Designing a nanobody against the ribonuclease P protein component

A proline in an exposed loop is the landmark of this site on the ribonuclease P protein component from Actinomycetota. Its rigid ring offers a small nonpolar surface, with a leucine beside it and arginines on nearby strands. The binder is a 112-residue nanobody, numbered sequentially along its chain rather than by an antibody convention. All structures and binding effects described here are model predictions, and experiments might show something different.

Target sequence: MLPARHRLRAAKDFTTTTRAGARRSRGCVVVSGYLPAGATGPARVGLAIGKPVGNSVKRHAVSRRIRGVMASLVTDLPDGSLWVVRGLPGAAESATLAEDLRSAVAAVRGAL

Starting nanobody: EVQLVESGGGLVQAGGSLRLSCVASGISVEINALAWYRQPPGNERDWVATIHEDARHYADSVKGRFTVSRDNAKNTLYLQMNSLEPEDTATYYCWDDDNKIWGQGTLVTVSS

A model of the two together, with the target as the first chain:
Amino acid sequence: MLPARHRLRAAKDFTTTTRAGARRSRGCVVVSGYLPAGATGPARVGLAIGKPVGNSVKRHAVSRRIRGVMASLVTDLPDGSLWVVRGLPGAAESATLAEDLRSAVAAVRGAL
Amino acid sequence: EVQLVESGGGLVQAGGSLRLSCVASGISVEINALAWYRQPPGNERDWVATIHEDARHYADSVKGRFTVSRDNAKNTLYLQMNSLEPEDTATYYCWDDDNKIWGQGTLVTVSS
Repeated sequence: MLPARHRLRAAKDFTTTTRAGARRSRGCVVVSGYLPAGATGPARVGLAIGKPVGNSVKRHAVSRRIRGVMASLVTDLPDGSLWVVRGLPGAAESATLAEDLRSAVAAVRGAL
Repeated sequence: EVQLVESGGGLVQAGGSLRLSCVASGISVEINALAWYRQPPGNERDWVATIHEDARHYADSVKGRFTVSRDNAKNTLYLQMNSLEPEDTATYYCWDDDNKIWGQGTLVTVSS
């Protein structure tokens, strides 16, 4: 579970992170990360899981898997950083989703 | 204007091979996250394969038989389909996940 203090909510923050941030993909996930100058507070994570991933049952399942992984990583991410995890077609069927997500986050963190 | 145009469909005997093409304009096949889907007669559209950067990911039903690739110079996405089975009969669609655009589709019929 990803606590509320670690959730990215504002639409503008999603856009800023995906446009200005470092971006890396692994398998069926794309991770964007952005560290605004002077930012404080906990790292925040948002999800972009759309209809190409599948029906609502599949999208919810993918979201739960991604939030579970991110909950284990988020305290190690830089304070003030913003993160967006996008699910690509095939995410619901991926047996390696968790490993791919961890690898993508590490790669983005290294680029910050 | 973003356009995706599929071609290469046709009638083929079981065990045969086809290569589908998806010629893109208004985007870069090198940069965008792209996928193949298929819609069997009377059924919903199913995900087949995804390509993004170095990543290739396949539905279990096609692993080992289908290969997704691209030619950056021709701005074209390919699906090489080997060892075709009657259940592979479908209209095949190219999908651009960045712009959320479908192609018009190309029909593949696999006869026994």

That proline is the target's Pro89. In the starting model, the nanobody surrounds it with Ala35, Tyr37, Trp47, Thr50 and Asp97. The binder's CDR2 loop faces target Ser25, Gly27 and Cys28, while its CDR3 loop reaches target Pro52, Arg23 and Arg86. Each design is made from the template, meaning the best sequence so far, and compared with it. Mutations always refer to nanobody residues.

The first design changes Ile31 to Val in CDR1 and His52 to Leu in CDR2. Predicted affinity is higher, and this becomes the template. Position 31 only grazes target Arg23, before and after. His52 hydrogen bonds to target Ser25 and rests against Leu88, whereas leucine keeps just the Leu88 contact. A nonpolar side chain may be a better neighbor for that leucine, although the two mutations cannot be judged separately.

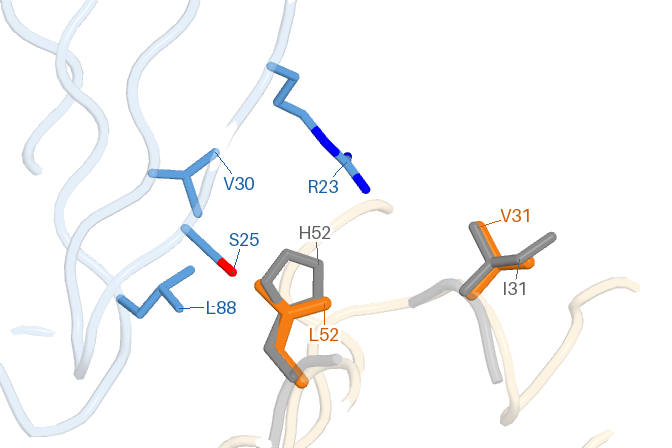
His52 to Leu and Ile31 to Val near target Arg23, Ser25, Val30 and Leu88, with old side chains in gray, new ones in orange and target residues in blue. Only one of the repeated predictions is pictured each time, with dashes for its possible hydrogen bonds; the discussion ignores those that don't recur across predictions.

Next come His57 to Thr in CDR2 and Trp95 to Met in CDR3. Predicted affinity is far lower, so neither is kept. In the template, His57 lies against target Gly27 and Cys28, and Trp95 against target Pro52. Flat rings suit such shallow surfaces, and both are removed here. The variant cannot be placed reliably on the target, so there are no new contacts to explain the result.

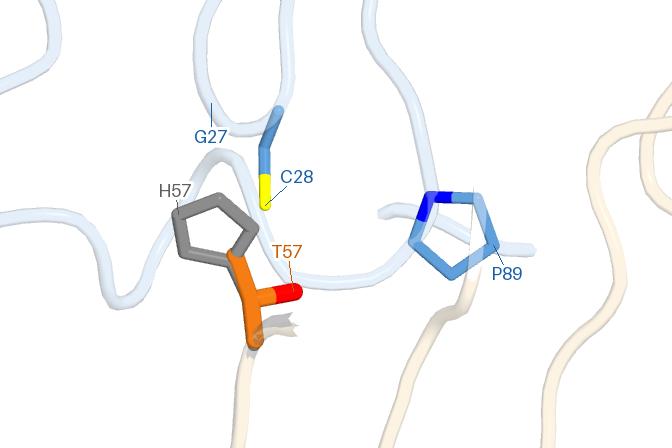
His57 to Thr laid over the template's pose, with target Gly27, Cys28 and Pro89.

Changing Leu52 to Phe and Ala55 to Phe, both in CDR2, gives far higher predicted affinity, and both mutations enter the template. Phe52 extends from target Leu88 to Ser25 and Val30. Where Ala55 hardly reaches Gly27, Phe55 covers Gly27 and Cys28. Glycine has no side chain, so it leaves backbone exposed for a ring to lie on. The binder's His57 also gains contact with target Gly90, including a hydrogen bond to its backbone. Broader coverage by the whole loop plausibly explains the gain.

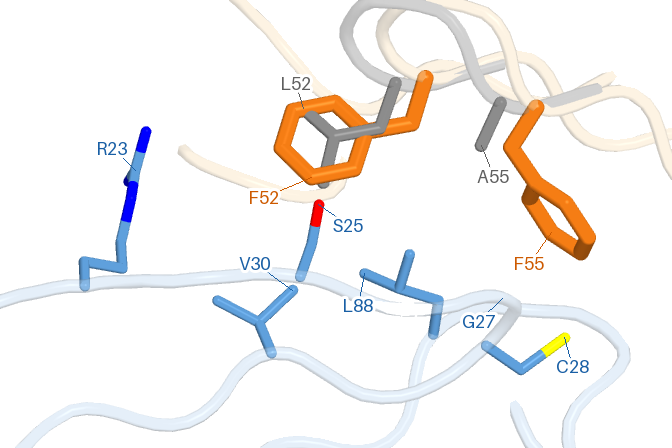
Leu52 to Phe and Ala55 to Phe among target Ser25, Gly27, Cys28, Val30 and Leu88.

With Phe55 to Asn and Trp95 to Tyr, predicted affinity is lower, and the template stands. Asn55 trades the contacts with target Gly27 and Cys28 for a hydrogen bond to Ser25, and the binder's His57 loses its hold on Gly90. Tyr95 still meets target Pro52 and adds Pro89. The visible losses are in CDR2, which suggests that a new hydrogen bond is poor compensation for the ring.

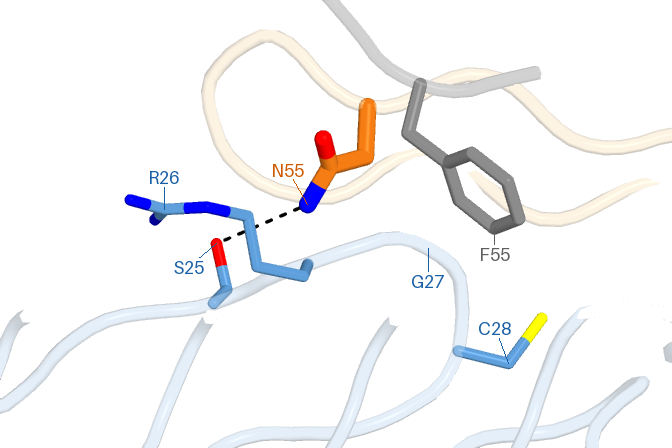
Phe55 to Asn beside target Ser25, Arg26, Gly27 and Cys28.

The following design pairs Glu53 to Leu with Phe55 to Trp. Its predicted affinity is much lower, and it is set aside. Leucine cannot make Glu53's hydrogen bond to target Ser25 and only brushes that residue. Trp55 keeps Gly27 but loses Cys28, and the bond from binder His57 to the Gly90 backbone disappears. The larger ring may seat the loop differently, though either mutation could contribute.

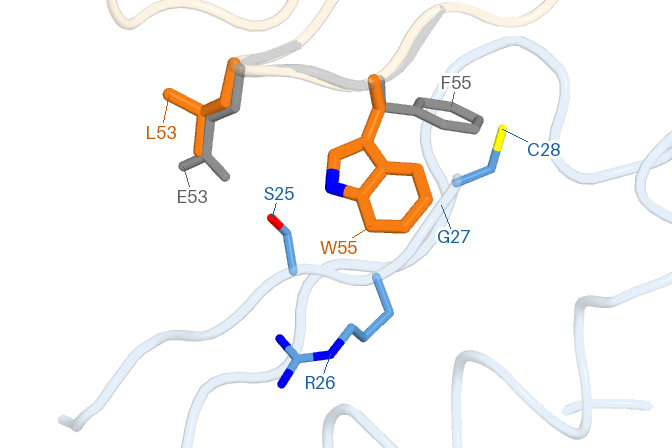
Phe55 to Trp and Glu53 to Leu facing target Ser25, Arg26, Gly27 and Cys28.

Phe55 to Asp together with His57 to Leu leaves predicted affinity far lower, and both are dropped. Asp55 touches target Gly27 and hydrogen bonds to its backbone, but no longer covers Cys28. Leu57 sits against Gly27 and Cys28 and gives up Gly90, having no polar group to bond with it. The loop thus loses a link to the segment carrying Pro89, and placing a charge against the target may add a cost in shed water.

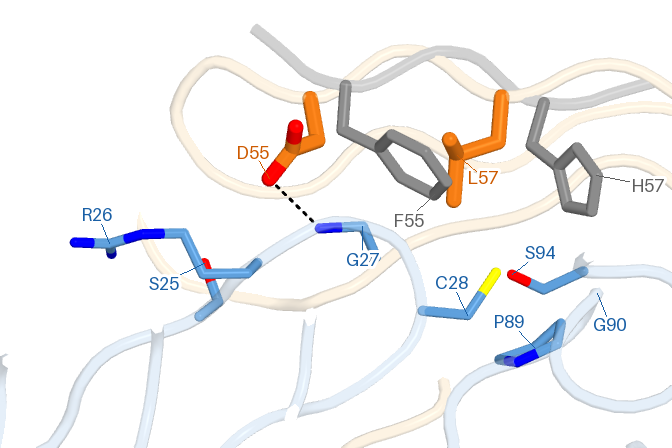
His57 to Leu and Phe55 to Asp with target Gly27, Cys28, Pro89 and Gly90.

Another CDR2 design combines Thr50 to Val and Glu53 to Met. Predicted affinity ends up far lower, so the template is unchanged. Valine is nearly the shape of threonine and still touches target Pro89, but it lacks the hydroxyl that bonds to the proline's backbone. Met53 loses the bond to Ser25 and finds no lasting partner. A backbone carbonyl covered without a hydrogen bond donor is generally costly, which may be what happens beside Val50.

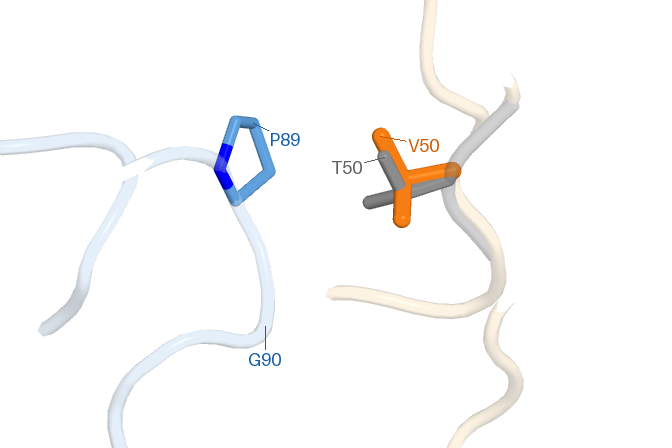
Thr50 to Val next to target Pro89 and Gly90.

When Phe52 to His is combined with Phe55 to Gly, predicted affinity is much lower, and neither mutation is retained. His52 leaves target Val30 and Leu88, touching Ser25 and Arg26 and bonding to the Gly27 backbone. Gly55 makes no stable contact. Elsewhere on the binder, Glu53 loses Ser25, His57 shifts from Gly90 to Gly27, and Ala33 meets Leu88. CDR2 appears to rearrange, and its new polar contacts apparently do not make up for the lost aromatic surface.

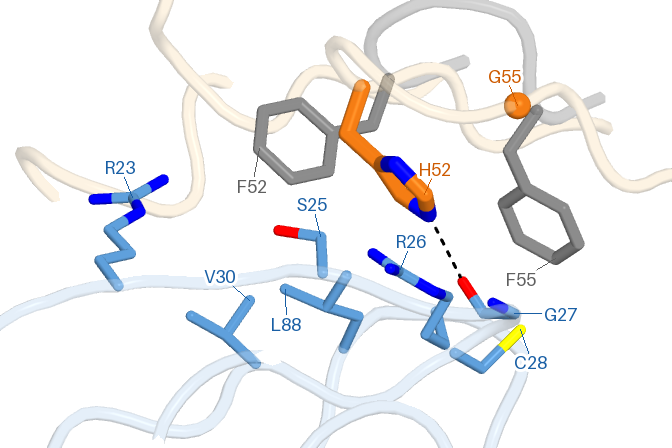
Phe52 to His and Phe55 to Gly near target Ser25, Arg26, Gly27, Cys28, Val30 and Leu88.

Glu53 to Arg and Asp98 to Ser leave predicted affinity about the same, and the template is kept. Arg53 loses the bond to target Ser25, and Ser98, in CDR3, only skims Arg86 where aspartate forms a salt bridge. The binder's Ala33 gains Leu88, its Phe52 loses Val30, and its Asp60 comes near the like-charged target Glu93. These contacts do not readily explain an even result. The lost polar interactions may be worth little here, or the changes may offset one another.

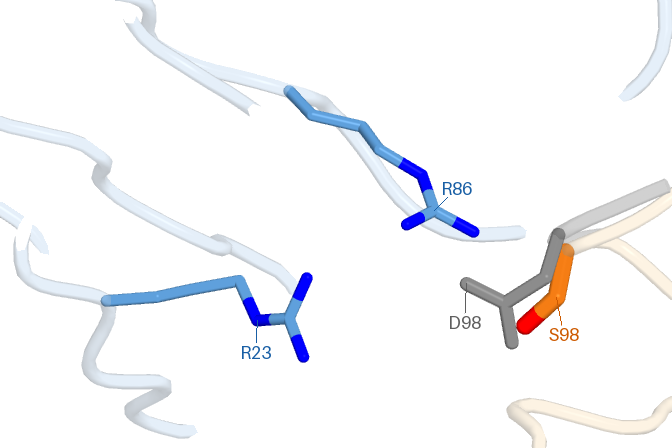
Asp98 to Ser opposite target Arg23 and Arg86.

For Phe55 to Tyr with Asp97 to Asn, predicted affinity is far lower, and the pair is discarded. In the template, Phe55 covers target Gly27 and Cys28, while Asp97 touches Pro89 and holds Arg86 through both a salt bridge and a backbone hydrogen bond. The variant has no trustworthy binding pose. Removing the charge facing Arg86 is a plausible cause, but the added hydroxyl at position 55 cannot be ruled out.

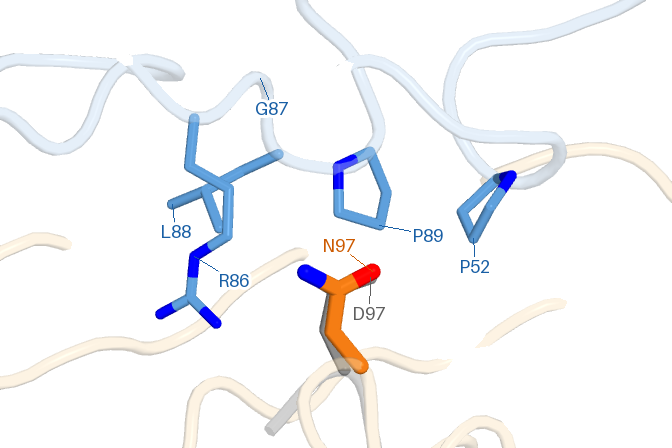
Asp97 to Asn with target Pro52, Arg86, Gly87, Leu88 and Pro89.

Thr50 to Glu and Phe55 to Ile yield a much lower predicted affinity and are not carried forward. The model settles on no dependable arrangement, so any explanation rests on the template. Glutamate is longer than threonine and, when charged, cannot donate a hydrogen bond to the backbone of target Pro89. Isoleucine is nonpolar but lacks the flat face that Phe55 presents to Gly27 and Cys28.

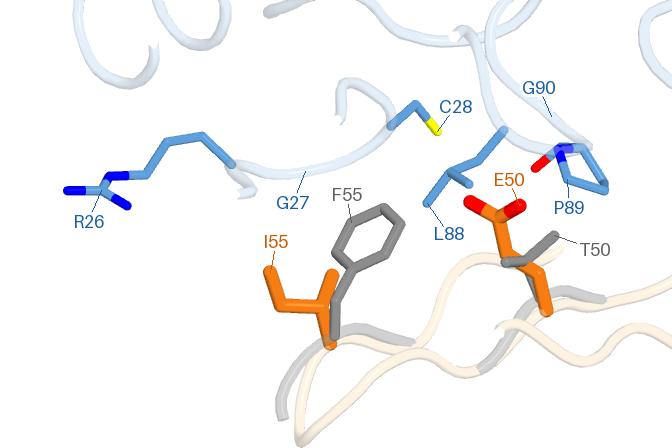
Phe55 to Ile and Thr50 to Glu superimposed on the template's pose, with target Gly27, Cys28, Leu88, Pro89 and Gly90.

The next design takes Ser28 to Thr in CDR1 and Phe52 to Leu. Predicted affinity is higher, making this the new template. Binder position 28 has no persistent target contact in either form. Leu52 only lightly touches Ser25, Val30 and Leu88, against which phenylalanine sits firmly. Meanwhile the binder's Ala33 gains Leu88, Asp98 adds a salt bridge to Arg23, and Glu53 loses Ser25. The smaller side chain may let the nanobody settle differently, though Thr28 could act indirectly. Evidently the earlier gain does not require a ring at position 52 in this background.

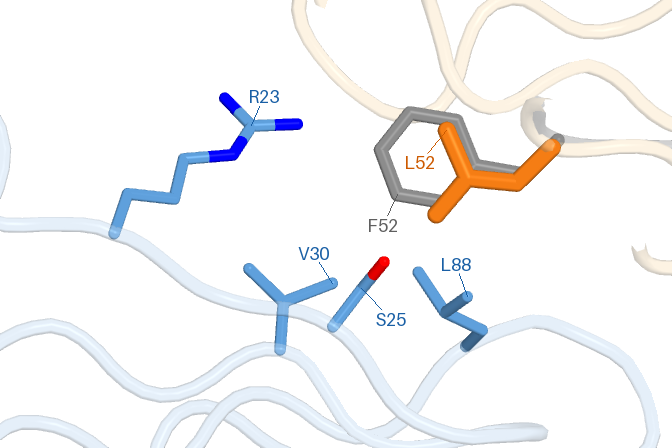
Phe52 to Leu among target Arg23, Ser25, Val30 and Leu88.

In CDR3, Trp95 to Leu and Asp97 to Trp make predicted affinity far lower, and the template stays. The first mutation removes the ring lying on target Pro52. The second replaces the small acid facing Arg86 and Pro89 with a bulky neutral group. No reliable pose emerges, so lost charge pairing and crowding remain only possible reasons.

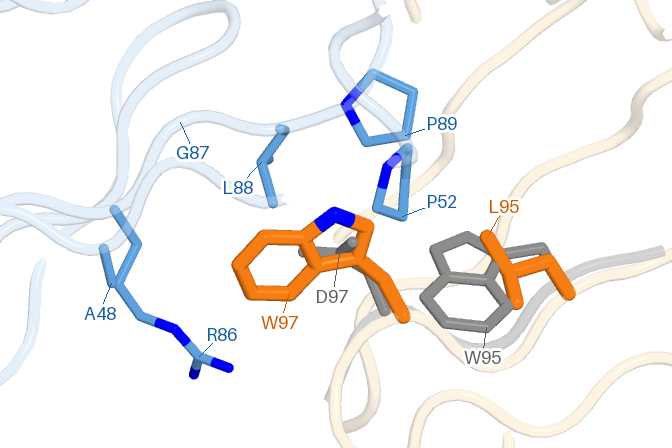
Asp97 to Trp and Trp95 to Leu around target Pro52, Arg86, Leu88 and Pro89.

Asp97 to Glu accompanies Asp98 to Ser in the following design. Predicted affinity is much lower, and both are rejected. Glu97 retains a salt bridge to target Arg86, but loses the backbone hydrogen bond and moves from Pro89 to Leu88. Ser98 loses the bridges to Arg23 and Arg86. Since Ser98 appears earlier in a design with little net change, suspicion falls on the longer Glu97, although the backgrounds differ.

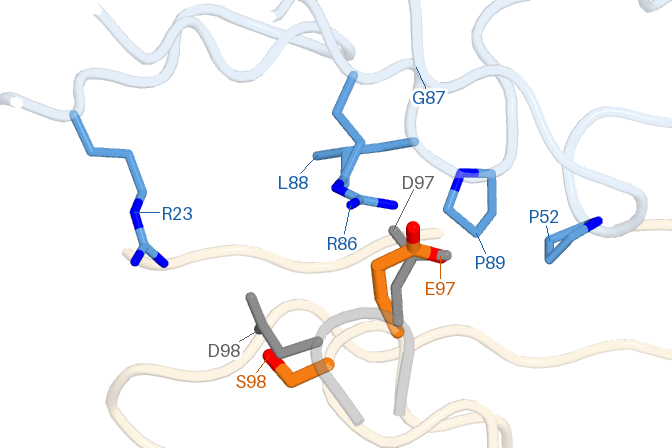
Asp97 to Glu and Asp98 to Ser facing target Arg23, Arg86, Leu88 and Pro89.

Combining Leu52 to Phe with Asp97 to Glu gives far lower predicted affinity, so the template holds. Phe52 rests against target Ser25 and Leu88. Glu97 touches Pro89 but makes neither of aspartate's bonds to Arg86, and the binder's Asp98 loses Arg23. Both designs containing Glu97 lack the backbone hydrogen bond, suggesting that this position needs aspartate's short reach as well as its charge.

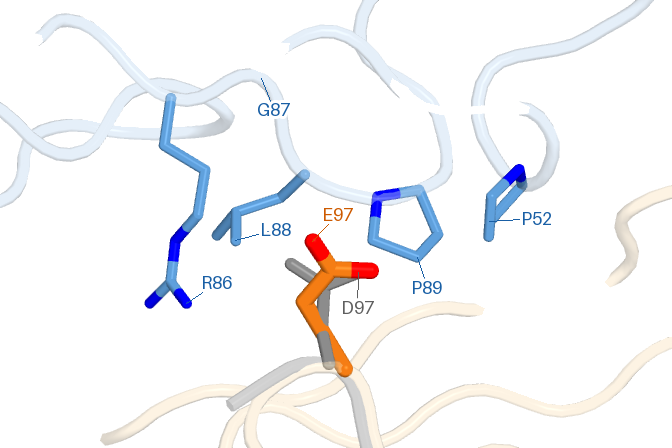
Asp97 to Glu alongside target Arg86, Gly87, Leu88 and Pro89.

With Phe55 to Trp and Asp98 to Glu, predicted affinity is lower, and neither is adopted. Trp55 still covers target Gly27 and Cys28, and Glu98 still bridges Arg23 and Arg86. The visible difference is that binder Ala33 loses Leu88. The contacts explain little here, though larger side chains may subtly disturb the fit.

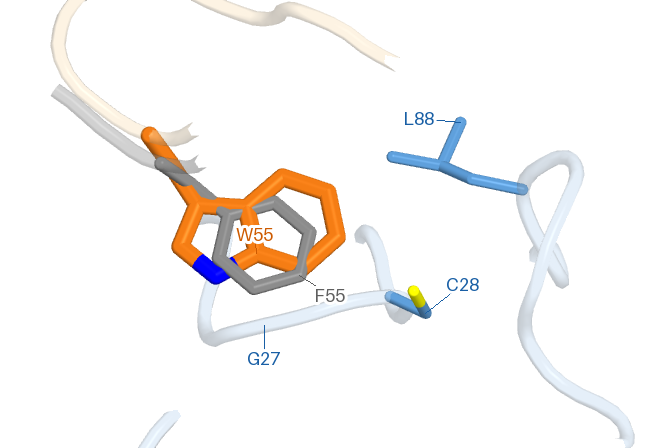
Phe55 to Trp beside target Gly27, Cys28 and Leu88.

The best design overall carries Ser28 to Thr, Ile31 to Val, His52 to Leu and Ala55 to Phe. Its predicted affinity is far higher than that of the starting nanobody, and its interface is modelled with confidence.

Final nanobody: EVQLVESGGGLVQAGGSLRLSCVASGITVEVNALAWYRQPPGNERDWVATILEDFRHYADSVKGRFTVSRDNAKNTLYLQMNSLEPEDTATYYCWDDDNKIWGQGTLVTVSS

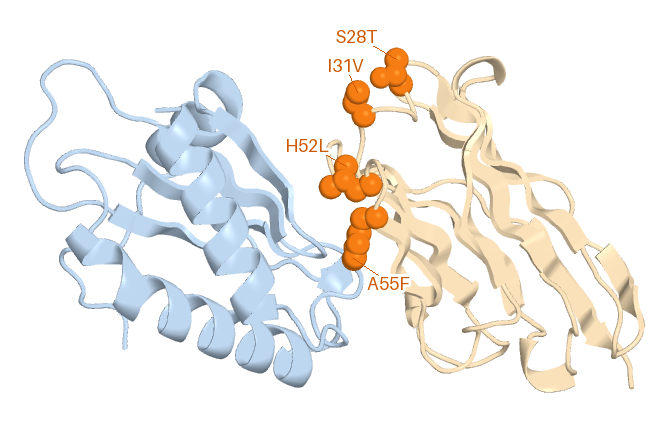
The whole final complex, with the target in pale blue, the nanobody in pale orange and the side chains that differ from the start as orange spheres.

The predictions favor a binder that encloses the target's Leu88, Pro89 and Gly90 loop. Ala33, Ala35, Tyr37 and Trp47, never varied here, provide the surrounding surface, and Tyr37 also bonds to the backbone of target Pro52. Binder position 50 appears to need a small hydrogen bond donor, threonine, for the Pro89 backbone, and position 57 a histidine reaching Cys28 and Gly90. Phenylalanine is favored at 55 over Gly27 and Cys28, a modest nonpolar leucine at 52, and tryptophan at 95 against target Pro52. Toward the arginines, the predictions favor aspartate at 97, with a second aspartate at 98 that seems less essential.

Because the mutations come in pairs, each preference is an inference. With that caution, the predictions argue against neutralizing or lengthening Asp97, removing the hydrogen bonding groups at 50 and 57, replacing Trp95, and exchanging Phe55 for anything polar, smaller or bulkier.